Editing an antibody Fv against a bacterial acylphosphatase

The target was an acylphosphatase from Alphaproteobacteria, possibly just one domain of the protein. The binding site combined a helical surface, where lysines bordered hydrophobic side chains, with neighboring strands.

Target sequence: MISDITTFSIEVKGRVQGVGYRAWVEKTAKNFDLVGWVMNCEDKSVRIKISGKKKNIKMFLIECYKGPIFSNVQDVKANETSFKKFKGFEIRF

Starting Fv: VH: QVQLKESGPGLVQPSQTLSLTCTVSGFSDPLSPDNWVRQATGRGLEWMGGVDYFDDTAYNSALKSRLTITRDTSKSQVFLKMHSLQSEDTATYYCARENFIPRFMLFIIDAWGQGTTVTVSS VL: DIQMTQSPASLSASLGETVTIECRASEDIKGRVAWYQQKPGKSPQLLIYNAKTLETGVPSRFSGSGSGTQYSLKINSLQSEDVASYFCQHSYNSLLTFGGGTKLELK

The two are predicted to dock like this:
């Protein structure tokens, strides 16, 4: 159903910069057929915006707590937003 | 800081359909499911089912054939609809919220409503 | 489906005594046990999760233990406000299971 496609804004806190987190997010998002972007923020958090099927977004959100081997994720905050279309998944700097 | 409040009819007749509403206030994590749990007088707790922000549901297999749990995100409400009521369905009905504990990859009920009593009588 | 067998069904004890409530799972549940207290006329409240971790605000006289299929809730130095029903609970594949409950009364 078209109504099960949506967009989420996600903020990840912890030891998540300089540990390969963004590359891991890109790989994980592509695995779940999600499009959007990920970036490091000045406050040391990682921000993600993704669009795709709700069920895939749920699985992706759970995976965000795991991260790559050298990360230490302490919090993941996620909010549904109005739908936004993206061409693919990109890492923003 | 999460508060849950159940509402619905107190008295229903056999064979009718029960409709209950849980209104949830406070912080809401999209991974955290809301559940219905009931308790007959002097008896134990029976989990009925739950639903999360992503509309994923789970049901007690004994109730699944006559039970539907849904939600309305815009009103922060969770609904229970159960048809073919019998006298054994007389109970206090609670809504309850699970919280996700990432350290243990675990969902735990840590908030309960005050409950609403439903009597099924002829 | 996992079954949770709780014992005893009822228990009478005196103030200051130590009591133990048992919960047995039908298979290894790897410590994924929570304990709830329900005082008369009130909703249940979380006491312990992950077998041994006390919820915020729970007195230290409560403790949880166990592994595999066997878990226990222990109340040291019983107080009058501990009169309640106690339930163990496990979740598996988004399904929740409660034990049958233990009603604790004062002698």
């Amino acid at each position: 159903m078209i109504s099960d496609i949506t967009t989420f804004s996600i903020e990840v806190k912890g030891r998540v910069q300089g540990v390969g987190y963004r590359a891991w997010v890109e790989k994980t998002a592509k695995n779940f057929d999600l499009v959007g972007w990920v970036m490091n923020c000045e406050d040391k958090s990682v921000r993600i915006k993704i669009s795709g099927k709700k069920k895939n977004i749920k699985m992706f959100l759970i995976e965000c707590y795991k991260g790559p081997i050298f990360s230490n994720v302490q919090d993941v905050k996620a909010n549904e937003t109005s739908f936004k279309k993206f061409k693919g998944f990109e890492i923003r700097f | 800081q999460v508060q849950l409040k159940e509402s619905g009819p107190g008295l229903v007749q056999p064979s009718q359909t029960l409709s209950l509403t849980c209104t949830v206030s406070g912080f809401s994590d999209p991974l955290s499911p809301d559940n219905w749990v009931r308790q007959a007088t002097g008896r134990g707790l029976e989990w009925m089912g739950g639903v999360d922000y992503f509309d994923d549901t789970a049901y007690n297999s004994a109730l699944k054939s006559r039970l539907t749990i849904t939600r309305d995100t815009s009103k922060s409400q969770v609904f229970l609809k159960m048809h073919s009521l019998q006298s054994e369905d007389t109970a206090t009905y609670y809504c309850a919220r699970e919280n996700f504990i990432p350290r243990f990859m675990l969902f735990i009920i840590d908030a309960w409503g005050q409950g609403t009593t439903v009597t099924v009588s002829s | 489906d996992i079954q949770m067998t709780q014992s005893p069904a009822s228990l009478s004890a005196s103030l200051g005594e130590t009591v133990t409530i048992e919960c047995r799972a039908s298979e290894d549940i790897k410590g994924r046990v929570a304990w709830y207290q329900q005082k008369p006329g009130k909703s249940p409240q979380l006491l312990i999760y992950n077998a041994k971790t006390l919820e915020t605000g729970v007195p230290s006289r409560f403790s949880g233990s166990g592994s595999g299929t066997q878990y226990s809730l222990k109340i040291n130095s019983l107080q009058s406000e501990d009169v309640a029903s106690y339930f163990c609970q496990h979740s598996y594949n988004s399904l929740l299971t409660f034990g049958g409950g233990t009603k604790l009364e004062l002698k």

HC and LC mark the binder's heavy and light chains, each numbered sequentially rather than by an antibody scheme. All structures and binding outcomes here were computed, and none was tested experimentally.

1. The first candidate was HC L31P/D56P. HC L31, in CDR-H1, had packed against target L61, I62 and Y65, while HC D56, in CDR-H2, had formed a salt bridge with target K58. The edits were predicted to make the binder far less sticky than the starting design, which remained the best design so far. No reliable bound structure emerged. Proline offers neither leucine's reach nor aspartate's charge, and it restricts the backbone, so either edit could have been responsible.

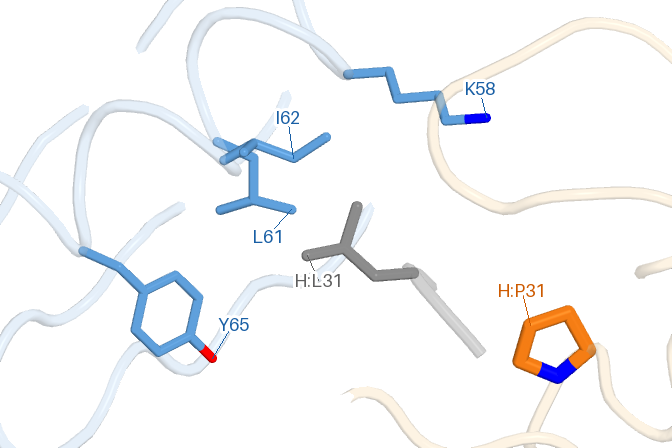
HC L31P on the earlier pose near target K58, L61, I62 and Y65, with the old side chain gray, the new one orange and target residues blue. Each close-up shows one of several predicted models, with close polar atoms joined by dashes; the text follows the consensus of the predictions, so the two can differ.

2. HC Y53F/F54N changed adjacent CDR-H2 aromatics. HC Y53 had rested on target F8 and E80 and hydrogen-bonded to E80, and HC F54 had contacted target F8, K54, I57 and K58. Together the edits severely impaired predicted binding and were dropped. The complex could not be modeled with confidence. Losing the tyrosine hydroxyl probably cost the hydrogen bond, while asparagine would cover little of the greasy surface formed by F8, I57 and the lysine stems.

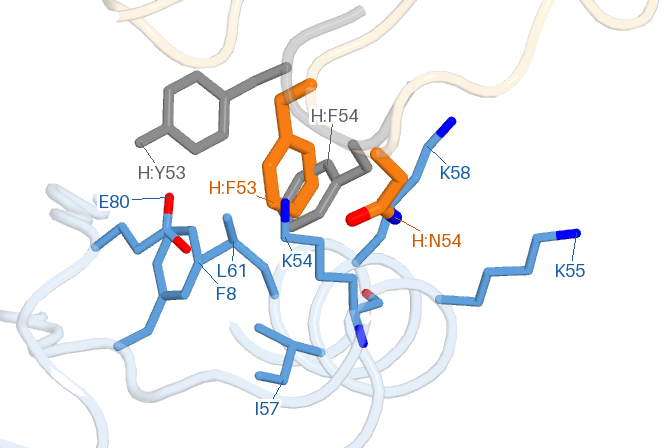
HC Y53F/F54N on the earlier pose, near target F8, K54, I57, K58 and E80.

3. HC L31F/D52Y put aromatics in place of the leucine on target L61, I62 and Y65 and a CDR-H2 aspartate that had paired with target K58. This candidate looked like a much worse binder in the predictions, and the starting design stayed. Its placement was uncertain. Tyrosine cannot form a salt bridge with lysine, and both rings may have been awkward fits against the helix.

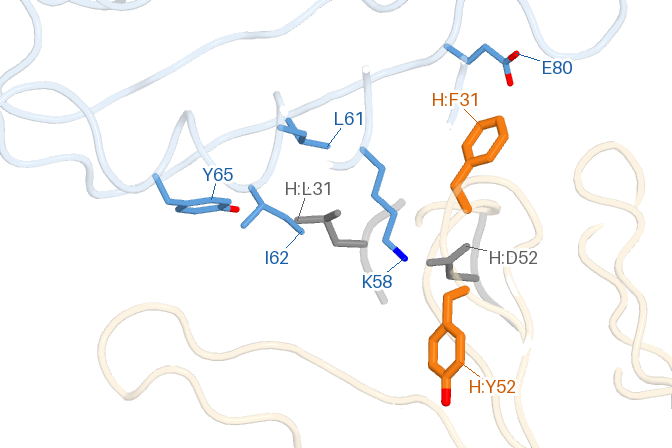
HC L31F/D52Y on the earlier pose, near target K58, L61, I62 and Y65.

4. In HC D29Y/Y53K, the CDR-H1 aspartate had only grazed target Y65, whereas the tyrosine had engaged target F8 and E80. The variant was predicted to bind far worse and was set aside. It had no dependable docked arrangement. Lysine could in principle pair with E80, but it lacks a flat ring to lay against F8. The added bulk at HC 29 may also have hurt.

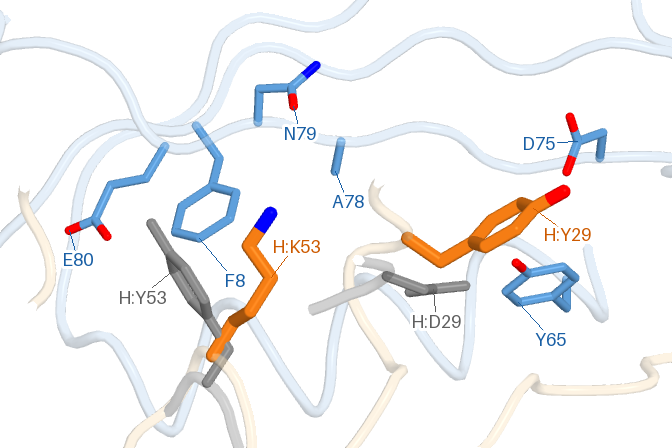
HC D29Y/Y53K with target F8, Y65, A78 and E80.

5. HC L31M/P102I altered the leucine on target L61, I62 and Y65, along with a CDR-H3 proline that also lay against Y65. The modeled interface bound much worse, so neither edit was kept. New contacts could not be assigned. Both replacements were hydrophobic, which suggests that greasiness alone was not enough: leucine's branched shape or proline's hold on the loop may have mattered.

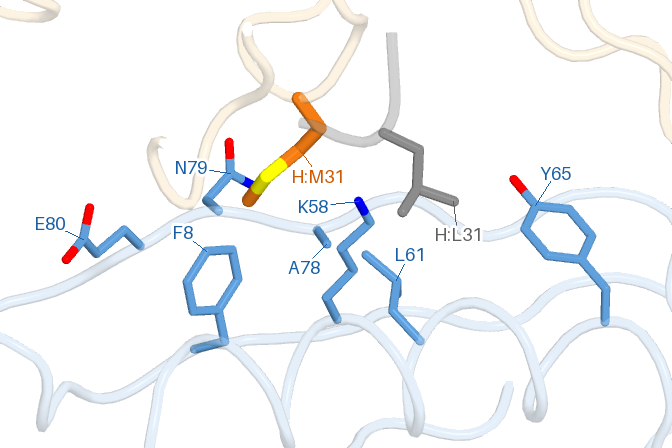
HC L31M on the earlier pose, near target F8, K58, L61 and Y65.

6. HC L31E/Y53R introduced charges where leucine had met target L61, I62 and Y65 and tyrosine had met target F8 and E80. Modeled with the target, it appeared a far weaker binder and was discarded. No convincing complex was found. Burying glutamate against hydrophobic residues is usually costly, and any attraction between arginine and E80 apparently could not make up for what the pair of edits lost.

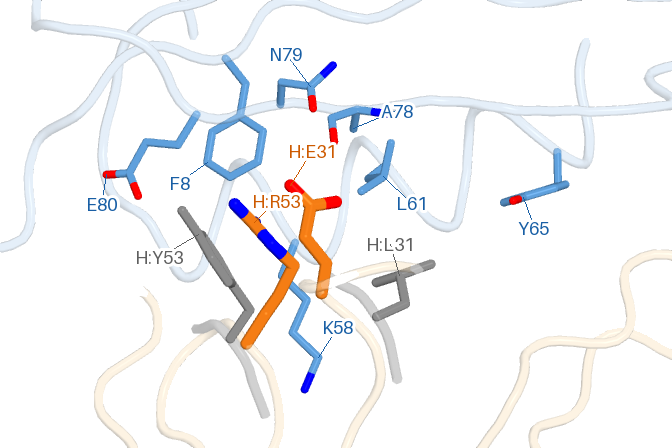
HC L31E/Y53R on the earlier pose, near target F8, L61, Y65 and E80.

7. HC F100L/P102F changed CDR-H3 residues that had both leaned on target Y65. The edits made the binder much less sticky in the model and were not retained. The binding geometry was unresolved. Moving the aromatic ring along the loop and removing the proline may have spoiled the surface that cradled Y65.

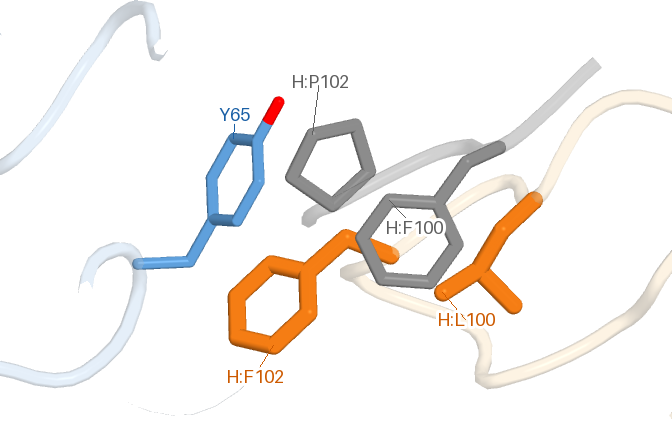
HC F100L/P102F on the earlier pose, beside target Y65.

8. HC F54Y/F100L added a hydroxyl to the ring on target F8, K54, I57 and K58, and replaced the ring on target Y65. These edits sharply impaired computed binding, leaving the starting design in place. There was no trustworthy structure to inspect. HC F100L was shared with the previous candidate, making it a suspect, though a hydroxyl at HC 54 could also have been hard to accommodate.

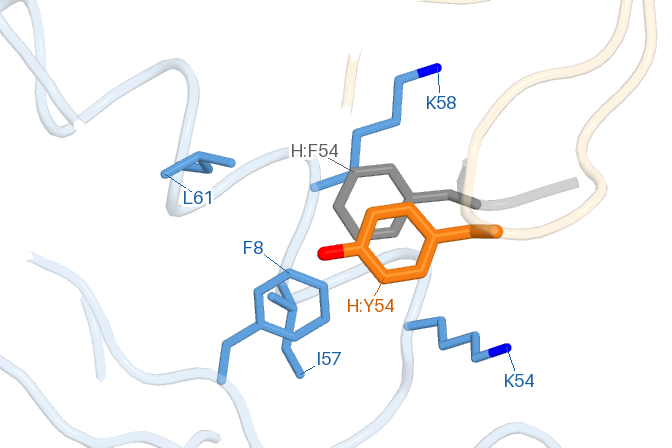
HC F54Y on the earlier pose, near target F8, K54, I57, K58 and L61.

9. HC P102F/M105E replaced the proline on target Y65 and a CDR-H3 methionine that had lain along target K66. By prediction, it looked like a far worse binder than the best design so far and was dropped. The model did not settle on a binding mode. Glutamate beside lysine sounds attractive, but methionine may have been using the lysine's hydrocarbon stem. Losing the proline was an equally possible cause.

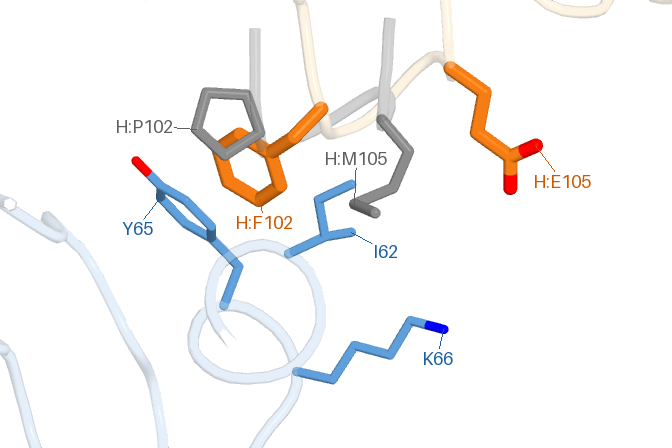
HC P102F/M105E on the earlier pose, near target I62, Y65 and K66.

10. HC L106R/I108V changed CDR-H3 residues with no consistent target contact. The variant was expected to bind much worse and was not kept. Its position on the target was unreliable, and direct contacts did not explain the loss. An indirect effect on the loop's shape was possible.

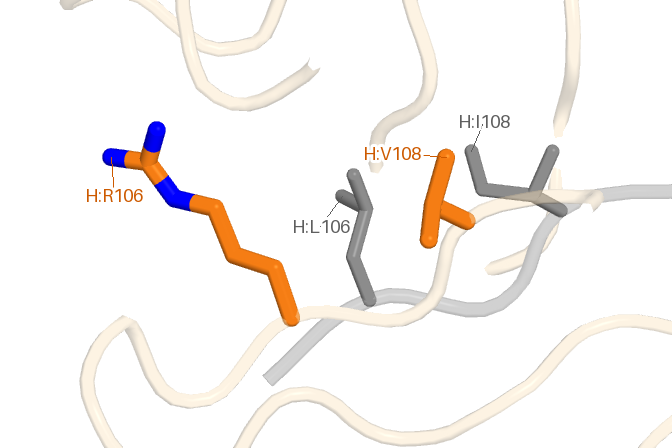
HC L106R/I108V, with no target residue close enough to show.

11. HC P30Q/M105F replaced a CDR-H1 proline sitting on target F8 and A78, plus the methionine on target K66. The predicted interface bound far worse, and the starting design was retained. No credible complex resulted. A long, polar glutamine may have suited the nonpolar strand patch poorly, or a rigid ring may have failed to follow K66 as methionine had.

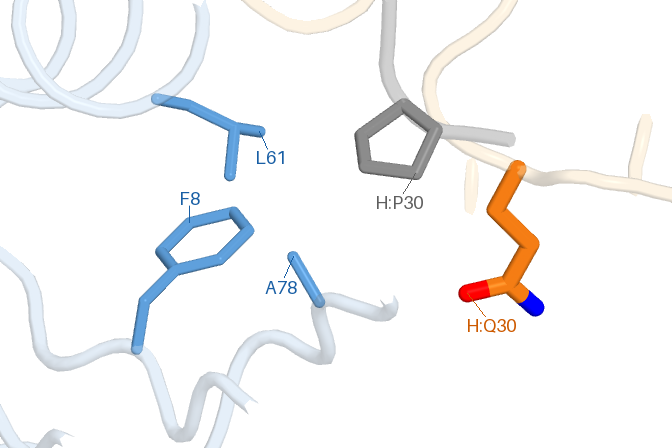
HC P30Q on the earlier pose, near target F8, L61 and A78.

12. HC D29Y/D56S removed the aspartate that brushed target Y65 and the one at HC 56 that paired with target K58. In the modeling it came out a much weaker binder and was rejected. The docking was uncertain. Serine gave up the salt bridge, as proline had earlier, but HC D29Y had also appeared in a large loss, so the blame could not be divided.

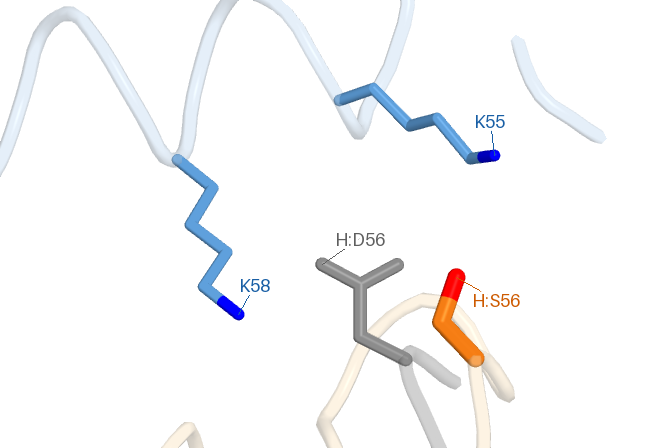
HC D56S on the earlier pose, near target K55 and K58.

13. HC D52S/D55K changed CDR-H2 aspartates, the first salt-bridged to target K58 and the second in faint contact with target K54. The edits were predicted to leave the binder far less sticky and were abandoned. No bound structure could be trusted. Removing negative charge and adding a lysine probably made the loop a poor match for this positive stretch of helix.

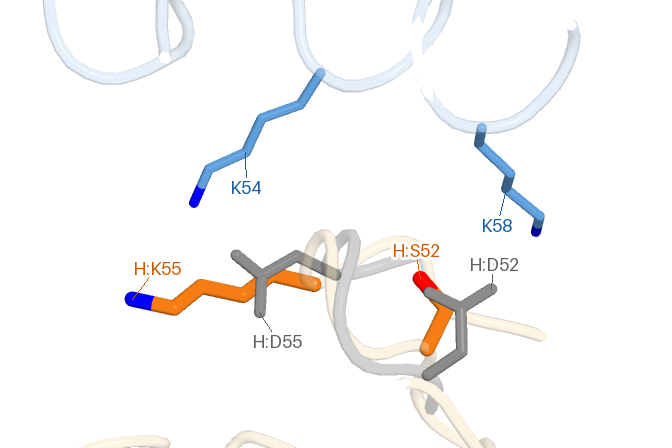
HC D52S/D55K on the earlier pose, near target K54 and K58.

14. HC P30V/L106R changed the proline on target F8 and A78 and the CDR-H3 leucine that had no lasting contact. The pair improved predicted binding, and this became the best design so far. HC V30 lightly touched target F8, L61 and A78, HC R106 made no regular contact, and HC M105 gained packing against target I62. Valine kept the position small and nonpolar while perhaps letting the backbone adjust, though neither edit was tested alone. HC L106R was evidently tolerated here, so the loss in candidate 10 may have come from HC I108V or from that combination.

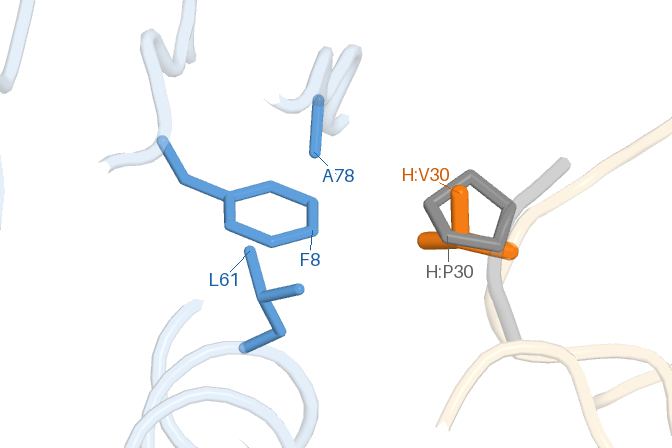
HC P30V with target F8, L61 and A78.

15. HC P33R/E98Q was added to that design, at CDR-H1 and CDR-H3 positions that had not consistently touched the target. The variant looked like a better binder computationally, and both edits were carried forward. HC R33 sat near the like-charged target K58, HC Q98 stayed out of steady contact, and HC M105 lost its packing on target I62. Those contacts did not account for the gain, which may have come from changes within the loops.

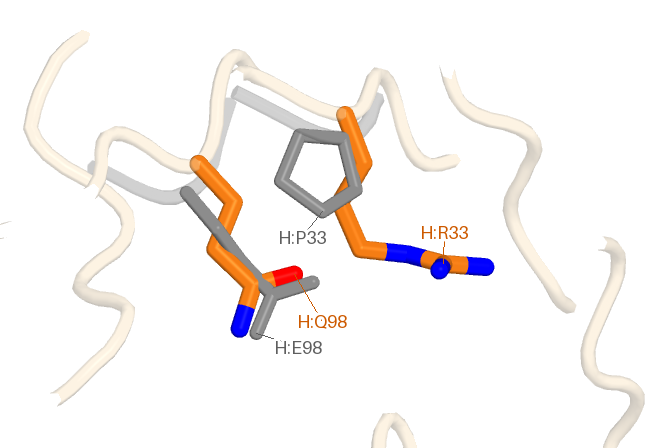
HC P33R/E98Q, with no target residue near enough to draw.

16. HC A58S/LC G31N changed a CDR-H2 alanine and a CDR-L1 glycine, neither in regular contact with the target. This candidate was predicted to bind better and became the best design so far. The new side chains also made no steady contact, but HC F100 and M105 now both packed against target I62. One or both edits may have shifted how CDR-H3 sat on the helix.

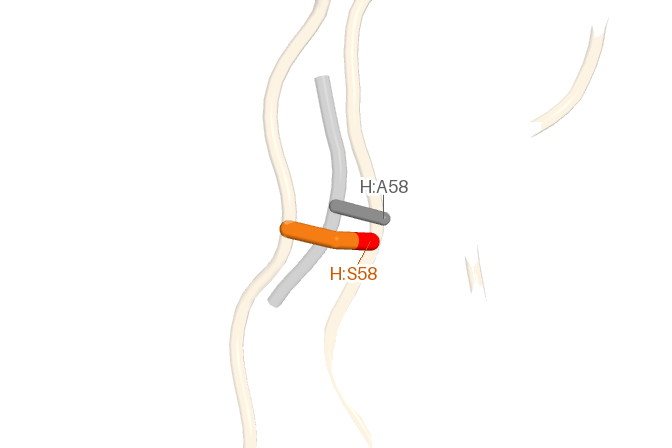
HC A58S, with no target residue within drawing range.

17. HC D29Q/F54L was built on candidate 16, where the aspartate skimmed target Y65 and V76 and the phenylalanine packed against target F8, K54, K58 and L61. The computed interface bound far worse, so candidate 16 stayed. The complex was poorly defined. Leucine may have been unable to fill the ring's place, although losing HC D29 could also have disturbed CDR-H1.

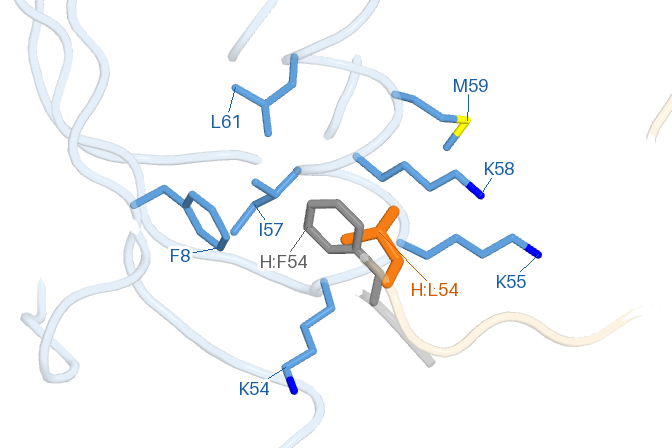
HC F54L on the earlier pose, near target F8, K54, I57, K58 and L61.

18. HC F54S/D56G replaced that same phenylalanine and the aspartate paired with target K58. Modeled in complex, the variant seemed a much weaker binder than candidate 16 and was dropped. It yielded no reliable placement. Stripping both hydrophobic bulk and a salt bridge probably left CDR-H2 with too little grip.

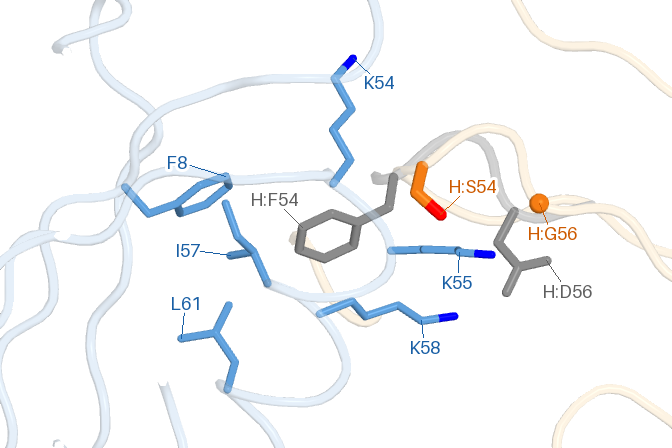
HC F54S/D56G on the earlier pose, near target F8, K54, K58 and L61.

The overall best was candidate 16, carrying HC P30V/P33R/A58S/E98Q/L106R and LC G31N. It had a confidently modeled interface and was predicted to bind far better than the starting design.

Final Fv: VH: QVQLKESGPGLVQPSQTLSLTCTVSGFSDVLSRDNWVRQATGRGLEWMGGVDYFDDTSYNSALKSRLTITRDTSKSQVFLKMHSLQSEDTATYYCARQNFIPRFMRFIIDAWGQGTTVTVSS VL: DIQMTQSPASLSASLGETVTIECRASEDIKNRVAWYQQKPGKSPQLLIYNAKTLETGVPSRFSGSGSGTQYSLKINSLQSEDVASYFCQHSYNSLLTFGGGTKLELK

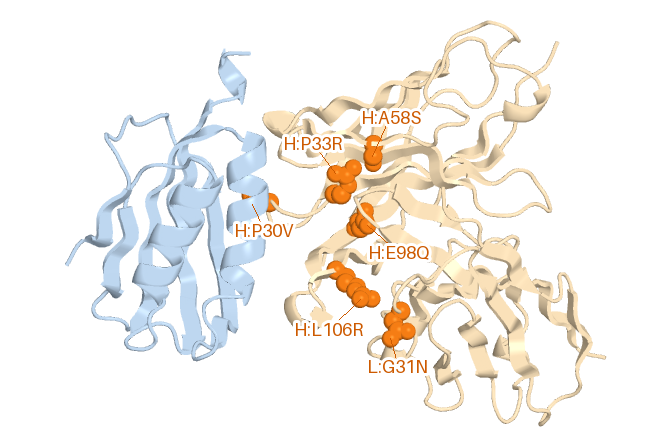
The whole final complex, with the target pale blue, the binder pale orange and side chains changed from the start shown as orange spheres.

For this target, the predictions favored a heavy-chain interface with closely fitted hydrophobic packing and acidic partners for target K58. In CDR-H2, that meant aspartates at HC 52 and 56, tyrosine at HC 53 to cover target F8 and hydrogen-bond to E80, and phenylalanine at HC 54 against target F8, L61 and the stems of K54 and K58. Target I62, Y65 and K66 were covered by HC L31, F100, P102, M105 and F107, while a small nonpolar valine at HC 30 rested on target F8.

The predictions argued against removing those aspartates, putting polar or charged groups on the hydrophobic patches, or assuming that similar side chains were interchangeable in the core. The gains came from edits at the rim or outside direct contact, although that region was not uniformly tolerant. HC R33 and framework HC R71 ended up near target K58 and K54, respectively, but this was no evidence that like charges helped. Because every edit came in a pair, these preferences are best read as a pattern across candidates rather than as proof for any single residue.